# Nanobody variants against a bacterial Roadblock/LAMTOR2 domain protein

The target was a bacterial Roadblock/LAMTOR2 domain-containing protein. Its site combined a loop and adjoining strand with a neighbouring helical surface, presenting both hydrophobic and acidic side chains. All structures and outcomes were computed, and none was measured experimentally.

Target sequence: MTEIQKILAEFTNIEGVHTACLVGRDGFLLDSLARAGIDSEMIGAIASSGFGSAESMGNQLGQGDLRMTMFEFANGPVMFAPVGEEAFLVIVADQETNLGWIRISIKKNSKKIQQVAAL

Starting nanobody (VHH) sequence: EVQLVESGGGVVQPGGSLRLSCAASGFTSSNYIMYWYRQAAGIERELIASISGSGYTRYVDSVKGRFTISRDNSENTMYLQMNSLRAEDTGLYYCAAVEVRVDYYYQRYWGQGTLVTVSS

Modelled complex:
Amino acid sequence: MTEIQKILAEFTNIEGVHTACLVGRDGFLLDSLARAGIDSEMIGAIASSGFGSAESMGNQLGQGDLRMTMFEFANGPVMFAPVGEEAFLVIVADQETNLGWIRISIKKNSKKIQQVAAL
Amino acid sequence: EVQLVESGGGVVQPGGSLRLSCAASGFTSSNYIMYWYRQAAGIERELIASISGSGYTRYVDSVKGRFTISRDNSENTMYLQMNSLRAEDTGLYYCAAVEVRVDYYYQRYWGQGTLVTVSS
């Protein structure tokens, strides 16, 4: 496992979390731990548009910097969180995951991922 | 329409080198990610290398240190320099690309492939 993947494993070790990706703002997949059958490369490209739109919304509303976005889908949440200025996390989980633990892990690991990825 | 055209495949001995090219056209911007995939007989197509518009690269372990992906944005061309080729590198090599878009229907574009055969 890469050093980035070791940190991503802290997310996939949370019950219900099955996919964790580190994605550049341009949609480039930097690294991932994903469930079999997940097209992480395509997810990275799609997610970058959503992340940028969420940032633009916060800017237009005067809400400041984006800290986290969650989309709640029928089968579980998808969460984005920034990692420095050049990248963001994508966390995909089942419906019954513990969102609190995911938020804690984001706060715990964001700077560590940034340093390891040289972001 | 988006088109990706590979070239540079051929027959080479183990330990040899080849350089593959992929000419891209039909994108509306330079904001697209390019990939090399390969497909050996009886195996699903596998991603081996990727490159962003800004030149950031990623490789699978089996090619790291032997293959180098690069791109020339002024020519809309991507390259794969393949060194220290092995028999297991034999296969059909595909160029692929994804344009980063805001619409609902993303797609991966594919070239037709170029054959690389590594044999004695």
């Amino acid at each position: 496992m890469t050093e980035i993947q070791k940190i991503l494993a802290e997310f996939t070790n949370i019950e219900g979390v099955h996919t964790a990706c580190l994605v550049g703002r341009d949609g480039f997949l930097l690294d991932s731990l994903a469930r079999a059958g997940i097209d992480s490369e395509m997810i990275g490209a799609i997610a970058s548009s959503g992340f940028g739109s969420a940032e633009s919304m916060g800017n237009q509303l005067g809400q400041g910097d984006l800290r986290m976005t969650m989309f709640e889908f029928a089968n579980g949440p998808v969460m984005f969180a920034p990692v420095g200025e050049e990248a963001f996390l994508v966390i995909v989980a089942d419906q019954e995951t513990n969102l609190g633990w995911i938020r804690i892990s984001i706060k715990k690991n964001s700077k560590k991922i940034q340093q390891v990825a040289a972001l | 329409e988006v088109q990706l055209v590979e070239s540079g495949g051929g027959v080479v001995q183990p330990g040899g080198s080849l350089r593959l090219s992929c000419a891209a056209s039909g994108f509306t911007s330079s904001n697209y990610i390019m990939y090399w995939y390969r497909q050996a007989a009886g195996i699903e197509r596998e991603l081996i290398a990727s490159i962003s518009g800004s030149g950031y690269t990623r490789y699978v372990d089996s090619v790291k240190g032997r293959f180098t992906i690069s791109r020339d944005n002024s020519e809309n061309t991507m390259y794969l320099q393949m060194n220290s080729l092995r028999a297991e590198d034999t296969g059909l090599y595909y160029c692929a690309a994804v344009e980063v878009r805001v619409d609902y229907y993303y797609q991966r574009y594919w070239g037709q492939g170029t054959l690389v055969t590594v044999s004695s």

Numbering ran sequentially along each chain, without an antibody scheme. Initially, binder I33 in CDR1 and S50, S52, Y56 and R58 in CDR2 surrounded target F28. Binder Y35, R58 and framework L47 met target E41, while CDR3 reached target D39, M42, A45, I46 and S49. Each mutant was made from and compared with the reference, the best design up to that point.

## R58D

This CDR2 mutant ranked far worse than the starting design. Binder R58 had rested on target F28, hydrogen-bonded to the L29 backbone and formed a salt bridge with E41. The mutant could not be placed reliably, but an aspartate here would plausibly be repelled by the nearby acids.

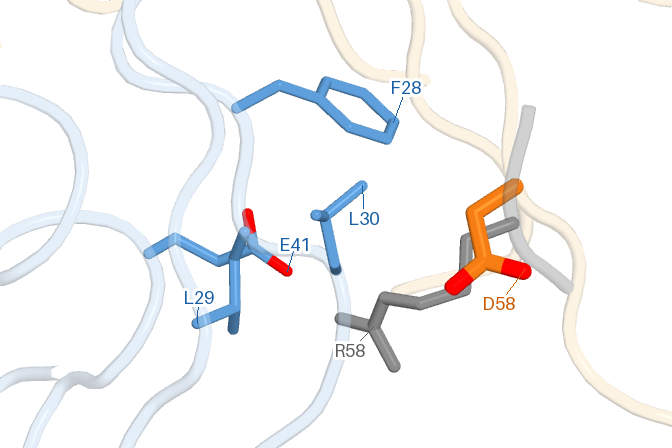
Binder swap R58D beside target F28, L29 and E41, with the old side chain gray, the new one orange and target residues blue. The close-ups each come from a single predicted structure, whose polar contacts are dashed; the discussion ignores those that don't recur across predictions.

## I33S + Y56M

The predicted effect of this pair was strongly negative. Binder I33 had covered target G27 and F28, and binder Y56 had lain against F28 and L30. No dependable binding geometry emerged. Losing hydrophobic bulk around F28 was a reasonable explanation, although neither swap was tested alone.

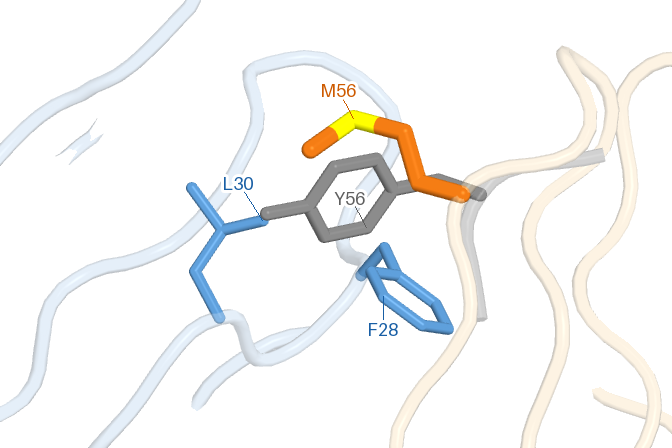
Binder swap Y56M with target F28 and L30.

## S54R + Y56R

This CDR2 mutant ranked better and became the reference. Binder S54 had only grazed target D26, whereas R54 formed a salt bridge with E86. Binder R56 kept the tyrosine's packing against target F28 and L30 and added salt bridges to D26 and E86. Arginine's long hydrocarbon stem and charged tip probably suited a hydrophobic patch edged with acids, though the gain belonged to the pair.

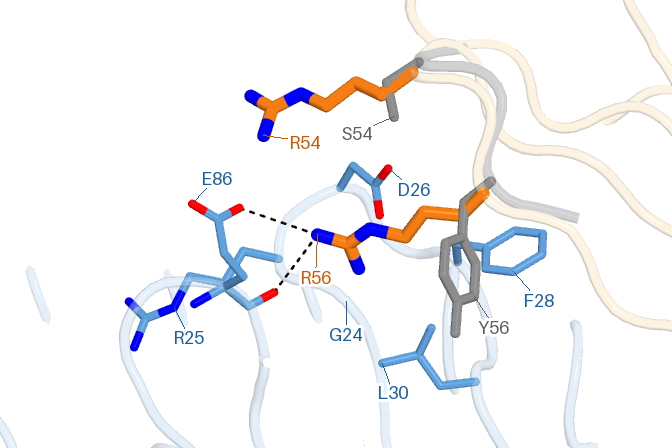
Binder swaps S54R + Y56R with target D26, F28, L30 and E86.

## V98I

V98I came out ahead in the prediction and was carried forward. In the reference, this CDR3 valine had made only marginal contact with target A45. Isoleucine, one carbon larger, packed against target E41 and M42, suggesting that it filled space the valine had left open. Binder R58 also gained a salt bridge to target D31 while losing its packing against L30.

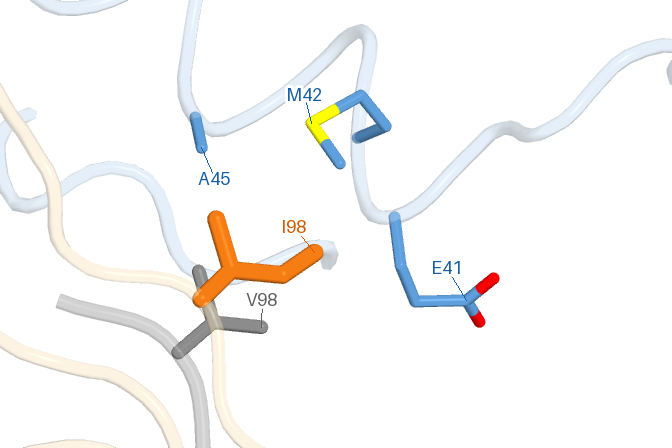
Binder swap V98I with target E41, M42 and A45.

## Y35T

The mutant ranked lower and was dropped. Binder Y35 in CDR1 had leaned on target E41; threonine kept that contact and added a hydrogen bond. Binder R108 gained a salt bridge to E41, while binder R58 lost its bridge to target D31. The new polar contacts apparently did not compensate for removing a broad aromatic ring.

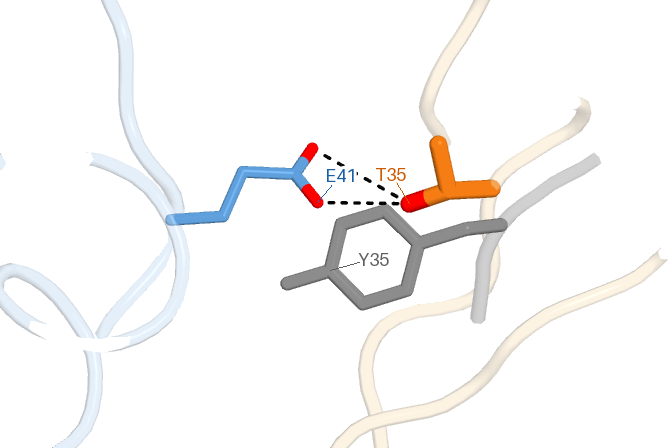
Binder swap Y35T with target E41.

## Y35W

Tryptophan ranked about level with the reference, so tyrosine stayed. Like threonine, it packed against and hydrogen-bonded to target E41, and the bridge from binder R58 to target D31 disappeared amid other contact shifts. Since both swaps made the hydrogen bond but only tryptophan held its rank, aromatic bulk seemed the more useful property.

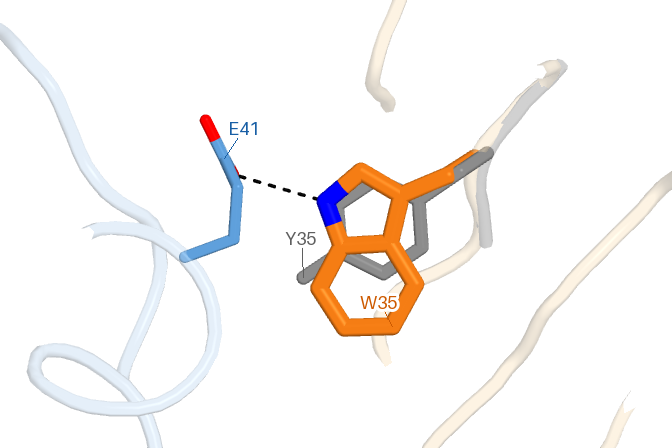
Binder swap Y35W with target E41.

## R56Y + I98A

This pair came out far behind in the prediction. The restored binder Y56 still touched target F28 but lacked arginine's salt bridge to E86, and A98 lost isoleucine's hold on target E41 and M42. Other contacts also lapsed, including the hydrogen bond from the binder R101 backbone to target S49. Lost charge and lost packing could both have contributed.

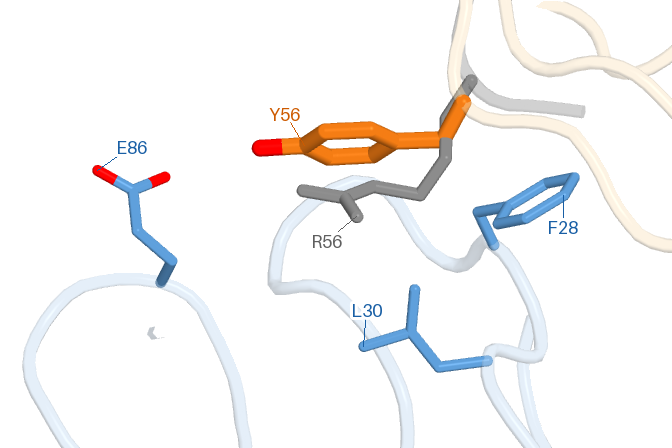
Binder swap R56Y with target F28, L30 and E86.

## S50G + R58Y

Together, these CDR2 swaps ranked much lower. Binder S50 had packed against target F28, which glycine scarcely reached. Binder Y58 retained contact with F28 but gave up arginine's packing against L29, hydrogen bond to the L30 backbone and salt bridges to D31 and E41. Binder L47 also parted from target E41. The cost could not be divided between the swaps.

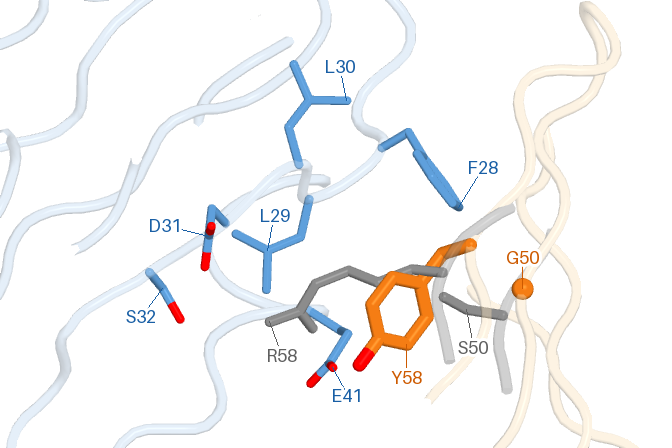
Binder swaps S50G + R58Y with target F28, L29, L30, D31 and E41.

## R58N + V102T

A large negative effect was predicted for this mutant. Asparagine removed the charge with which binder R58 had engaged target D31 and E41, while V102 in CDR3 had merely brushed target S49. With no trustworthy model of the complex, contacts could not establish which swap was responsible.

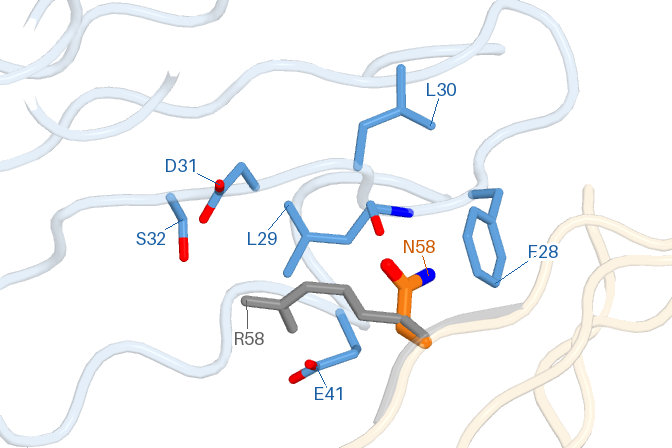
Binder swap R58N laid onto the earlier design's pose, with target F28, D31 and E41.

## I98L + V100S

This CDR3 pair ranked worse. Binder L98 lay against target M42 and A45, where isoleucine had met E41 and M42. Binder V100 had covered target A45, but serine only skimmed S49. The hydrogen bond from binder R101 to target S49 and the bridge from binder R58 to target D31 also went. A poorer hydrophobic fit along the helix, from either swap, was a likely cause.

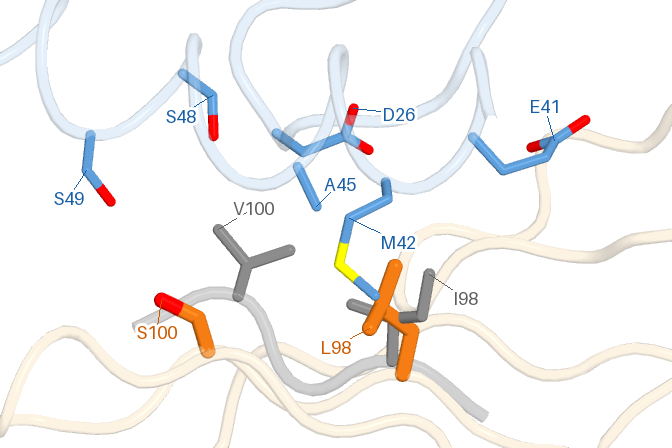
Binder swaps I98L + V100S with target E41, M42, A45 and S49.

## R58A

The ranking was essentially unchanged, and the reference kept R58. Alanine touched only target F28, giving up L29, the L30 backbone hydrogen bond and both salt bridges. Meanwhile, binder R54 packed against target D26 and binder R56 formed a salt bridge with it, possibly in compensation. Arginine's many contacts thus appeared dispensable here, and their loss alone could not explain the earlier results at position 58.

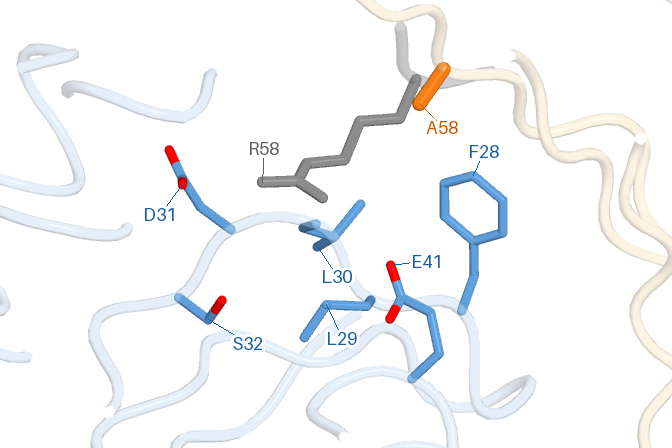
Binder swap R58A with target F28, L29, L30, D31 and E41.

## S52R

S52R ranked far below the reference. The small binder serine in CDR2 had sat directly against target F28, and the arginine mutant yielded no convincing placement. Crowding was a plausible cause: even beside an acidic loop, a positive side chain needs room to fit.

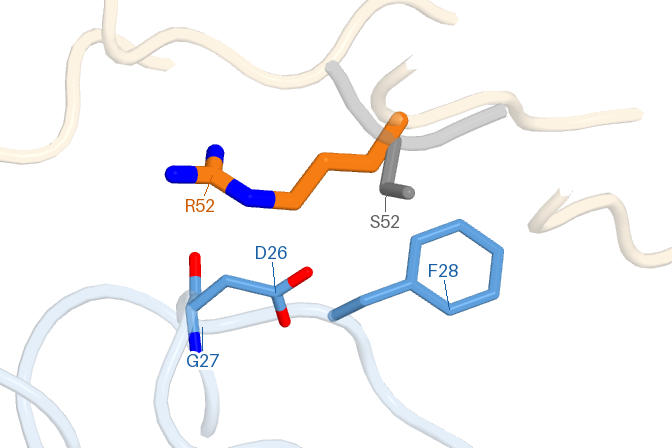
Binder swap S52R with target D26, G27 and F28.

## Q107Y + R108K

The predicted effect of these CDR3 swaps was negative. Binder position 107 hardly reached target M42 as either glutamine or tyrosine, and binder K108 preserved arginine's salt bridge to target D39. The contacts did not explain the drop.

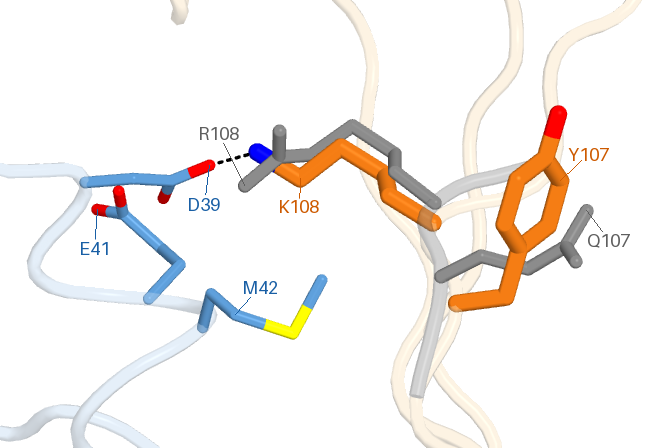
Binder swaps Q107Y + R108K with target D39, E41 and M42.

## D103G + Y106P

This CDR3 mutant ranked higher and became the reference. Binder D103 had made no lasting contact, whereas the G103 backbone hydrogen-bonded to target S49 and S53. Binder P106 kept tyrosine's packing against target A45 and I46 but gave up M42 and a hydrogen bond to S49. Elsewhere, binder V102 settled against target G52, the binder Y104 backbone bonded to target S49, and binder N31 bonded to the target D26 backbone. Glycine permits unusual backbone angles and proline restricts them, so together they may have shaped the loop to lie closer to the helix.

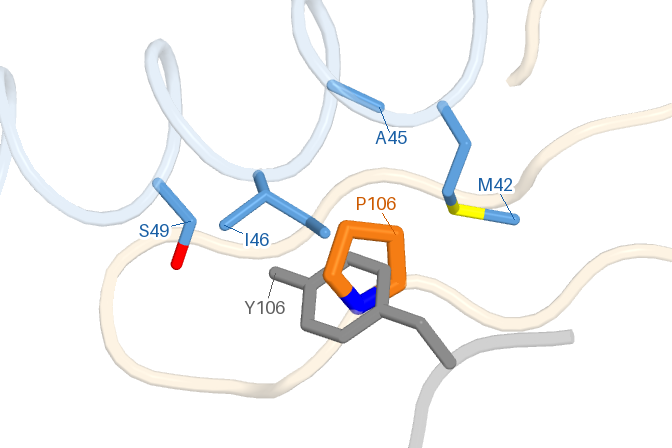
Binder swap Y106P with target M42, A45, I46 and S49.

## Y104S + Y105I

The pair came out about even in the prediction and was not retained. Binder position 104 in CDR3 held target S49 through its backbone, which serine did just as tyrosine had. Binder I105 lost tyrosine's contact with target I46, and binder I98 slipped off target E41. Neither aromatic ring appeared essential.

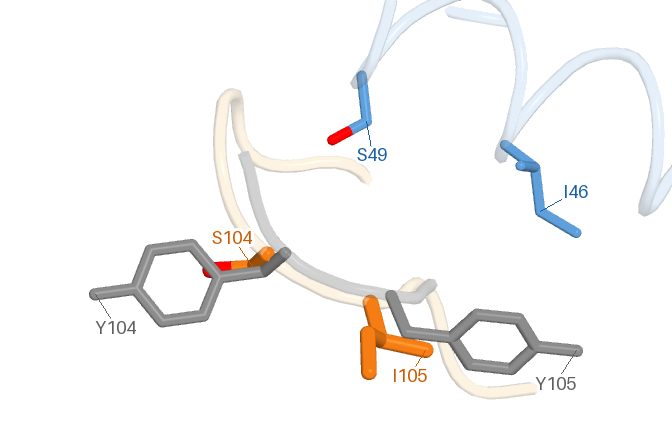
Binder swaps Y104S + Y105I with target I46 and S49.

## R58G + G103R

This mutant ranked far worse. Binder G58 lacked arginine's salt bridges to target D31 and E41, and binder R103 lost glycine's backbone bonds to target S49 and S53. Binder V100 and V102 also left the helix, while CDR2 gained contacts with target D26. Since alanine had been tolerated at 58, a disturbed CDR3 was a plausible cause, but glycine could also have loosened CDR2.

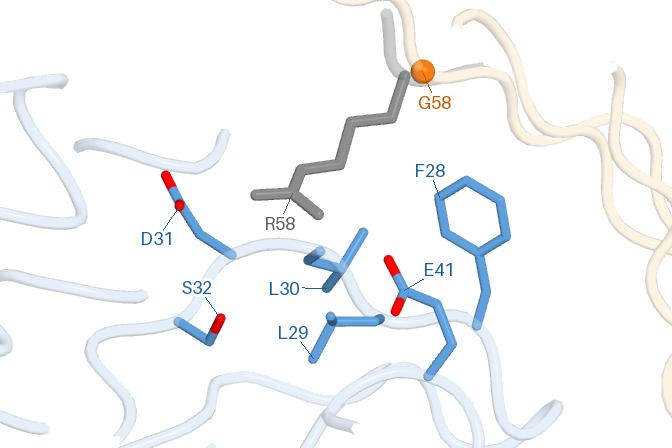
Binder swap R58G with target F28, D31 and E41.

## R108F

R108F came out behind in the prediction. Binder R108 in CDR3 had both packed against target M42 and formed a salt bridge with D39; phenylalanine kept only the packing. Among other shifts, binder R58 lost its bridge to target D31. Positive charge probably helped at 108, although lysine, paired with Q107Y, had not been enough to hold the ranking.

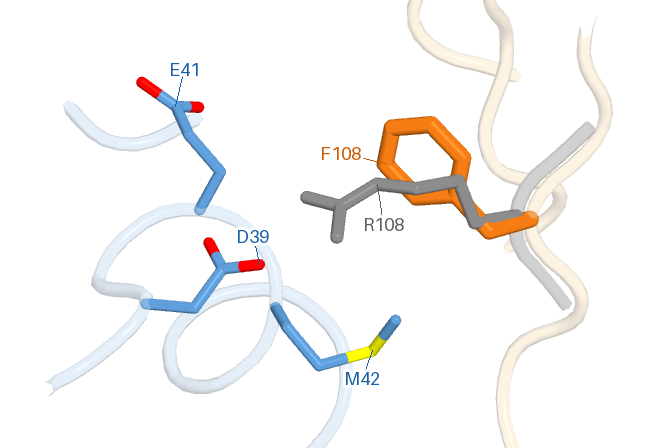
Binder swap R108F with target D39, E41 and M42.

## S54R + Y56R + V98I + D103G + Y106P

The best design overall carried these five swaps. It ranked far better than the start, and its interface was predicted with confidence.

Final sequence: EVQLVESGGGVVQPGGSLRLSCAASGFTSSNYIMYWYRQAAGIERELIASISGRGRTRYVDSVKGRFTISRDNSENTMYLQMNSLRAEDTGLYYCAAIEVRVGYYPQRYWGQGTLVTVSS

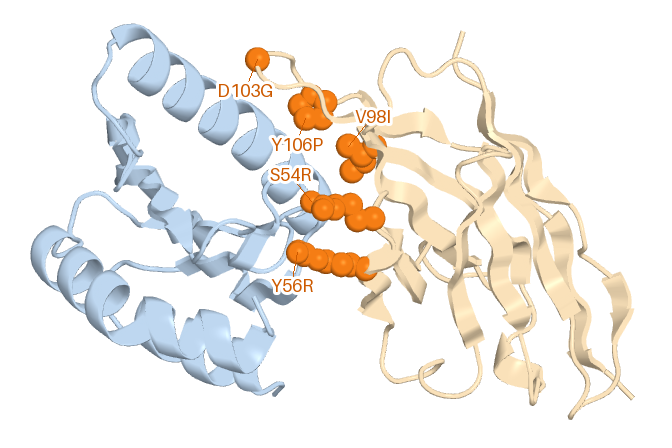
The whole final complex, with the target pale blue, the binder pale orange and side chains that differ from the start as orange spheres.

Around target F28, the predictions favored hydrophobic I33 and small S50 and S52 on the binder, with arginines at 54 and 56 near the acidic rim. Those arginines helped as a pair, although their salt bridges were absent from the final model. Facing target E41, binder position 35 did best with an aromatic ring, and position 58 accepted arginine or alanine.

Along the target's helical surface, the predictions favored binder I98 and V100 against target M42 and A45, the G103 and P106 pair with the loop backbone bonded to target S49 and S53, and R108 beside target D39. Binder side chains at 104 and 105 seemed to matter less.

The predictions argued against aspartate at binder position 58, arginine at 52, threonine at 35 and phenylalanine at 108. On the less direct evidence of paired swaps, they also disfavored shrinking the hydrophobic residues at 33, 98 and 100, placing tyrosine, asparagine or glycine at 58, and exchanging G103 for arginine.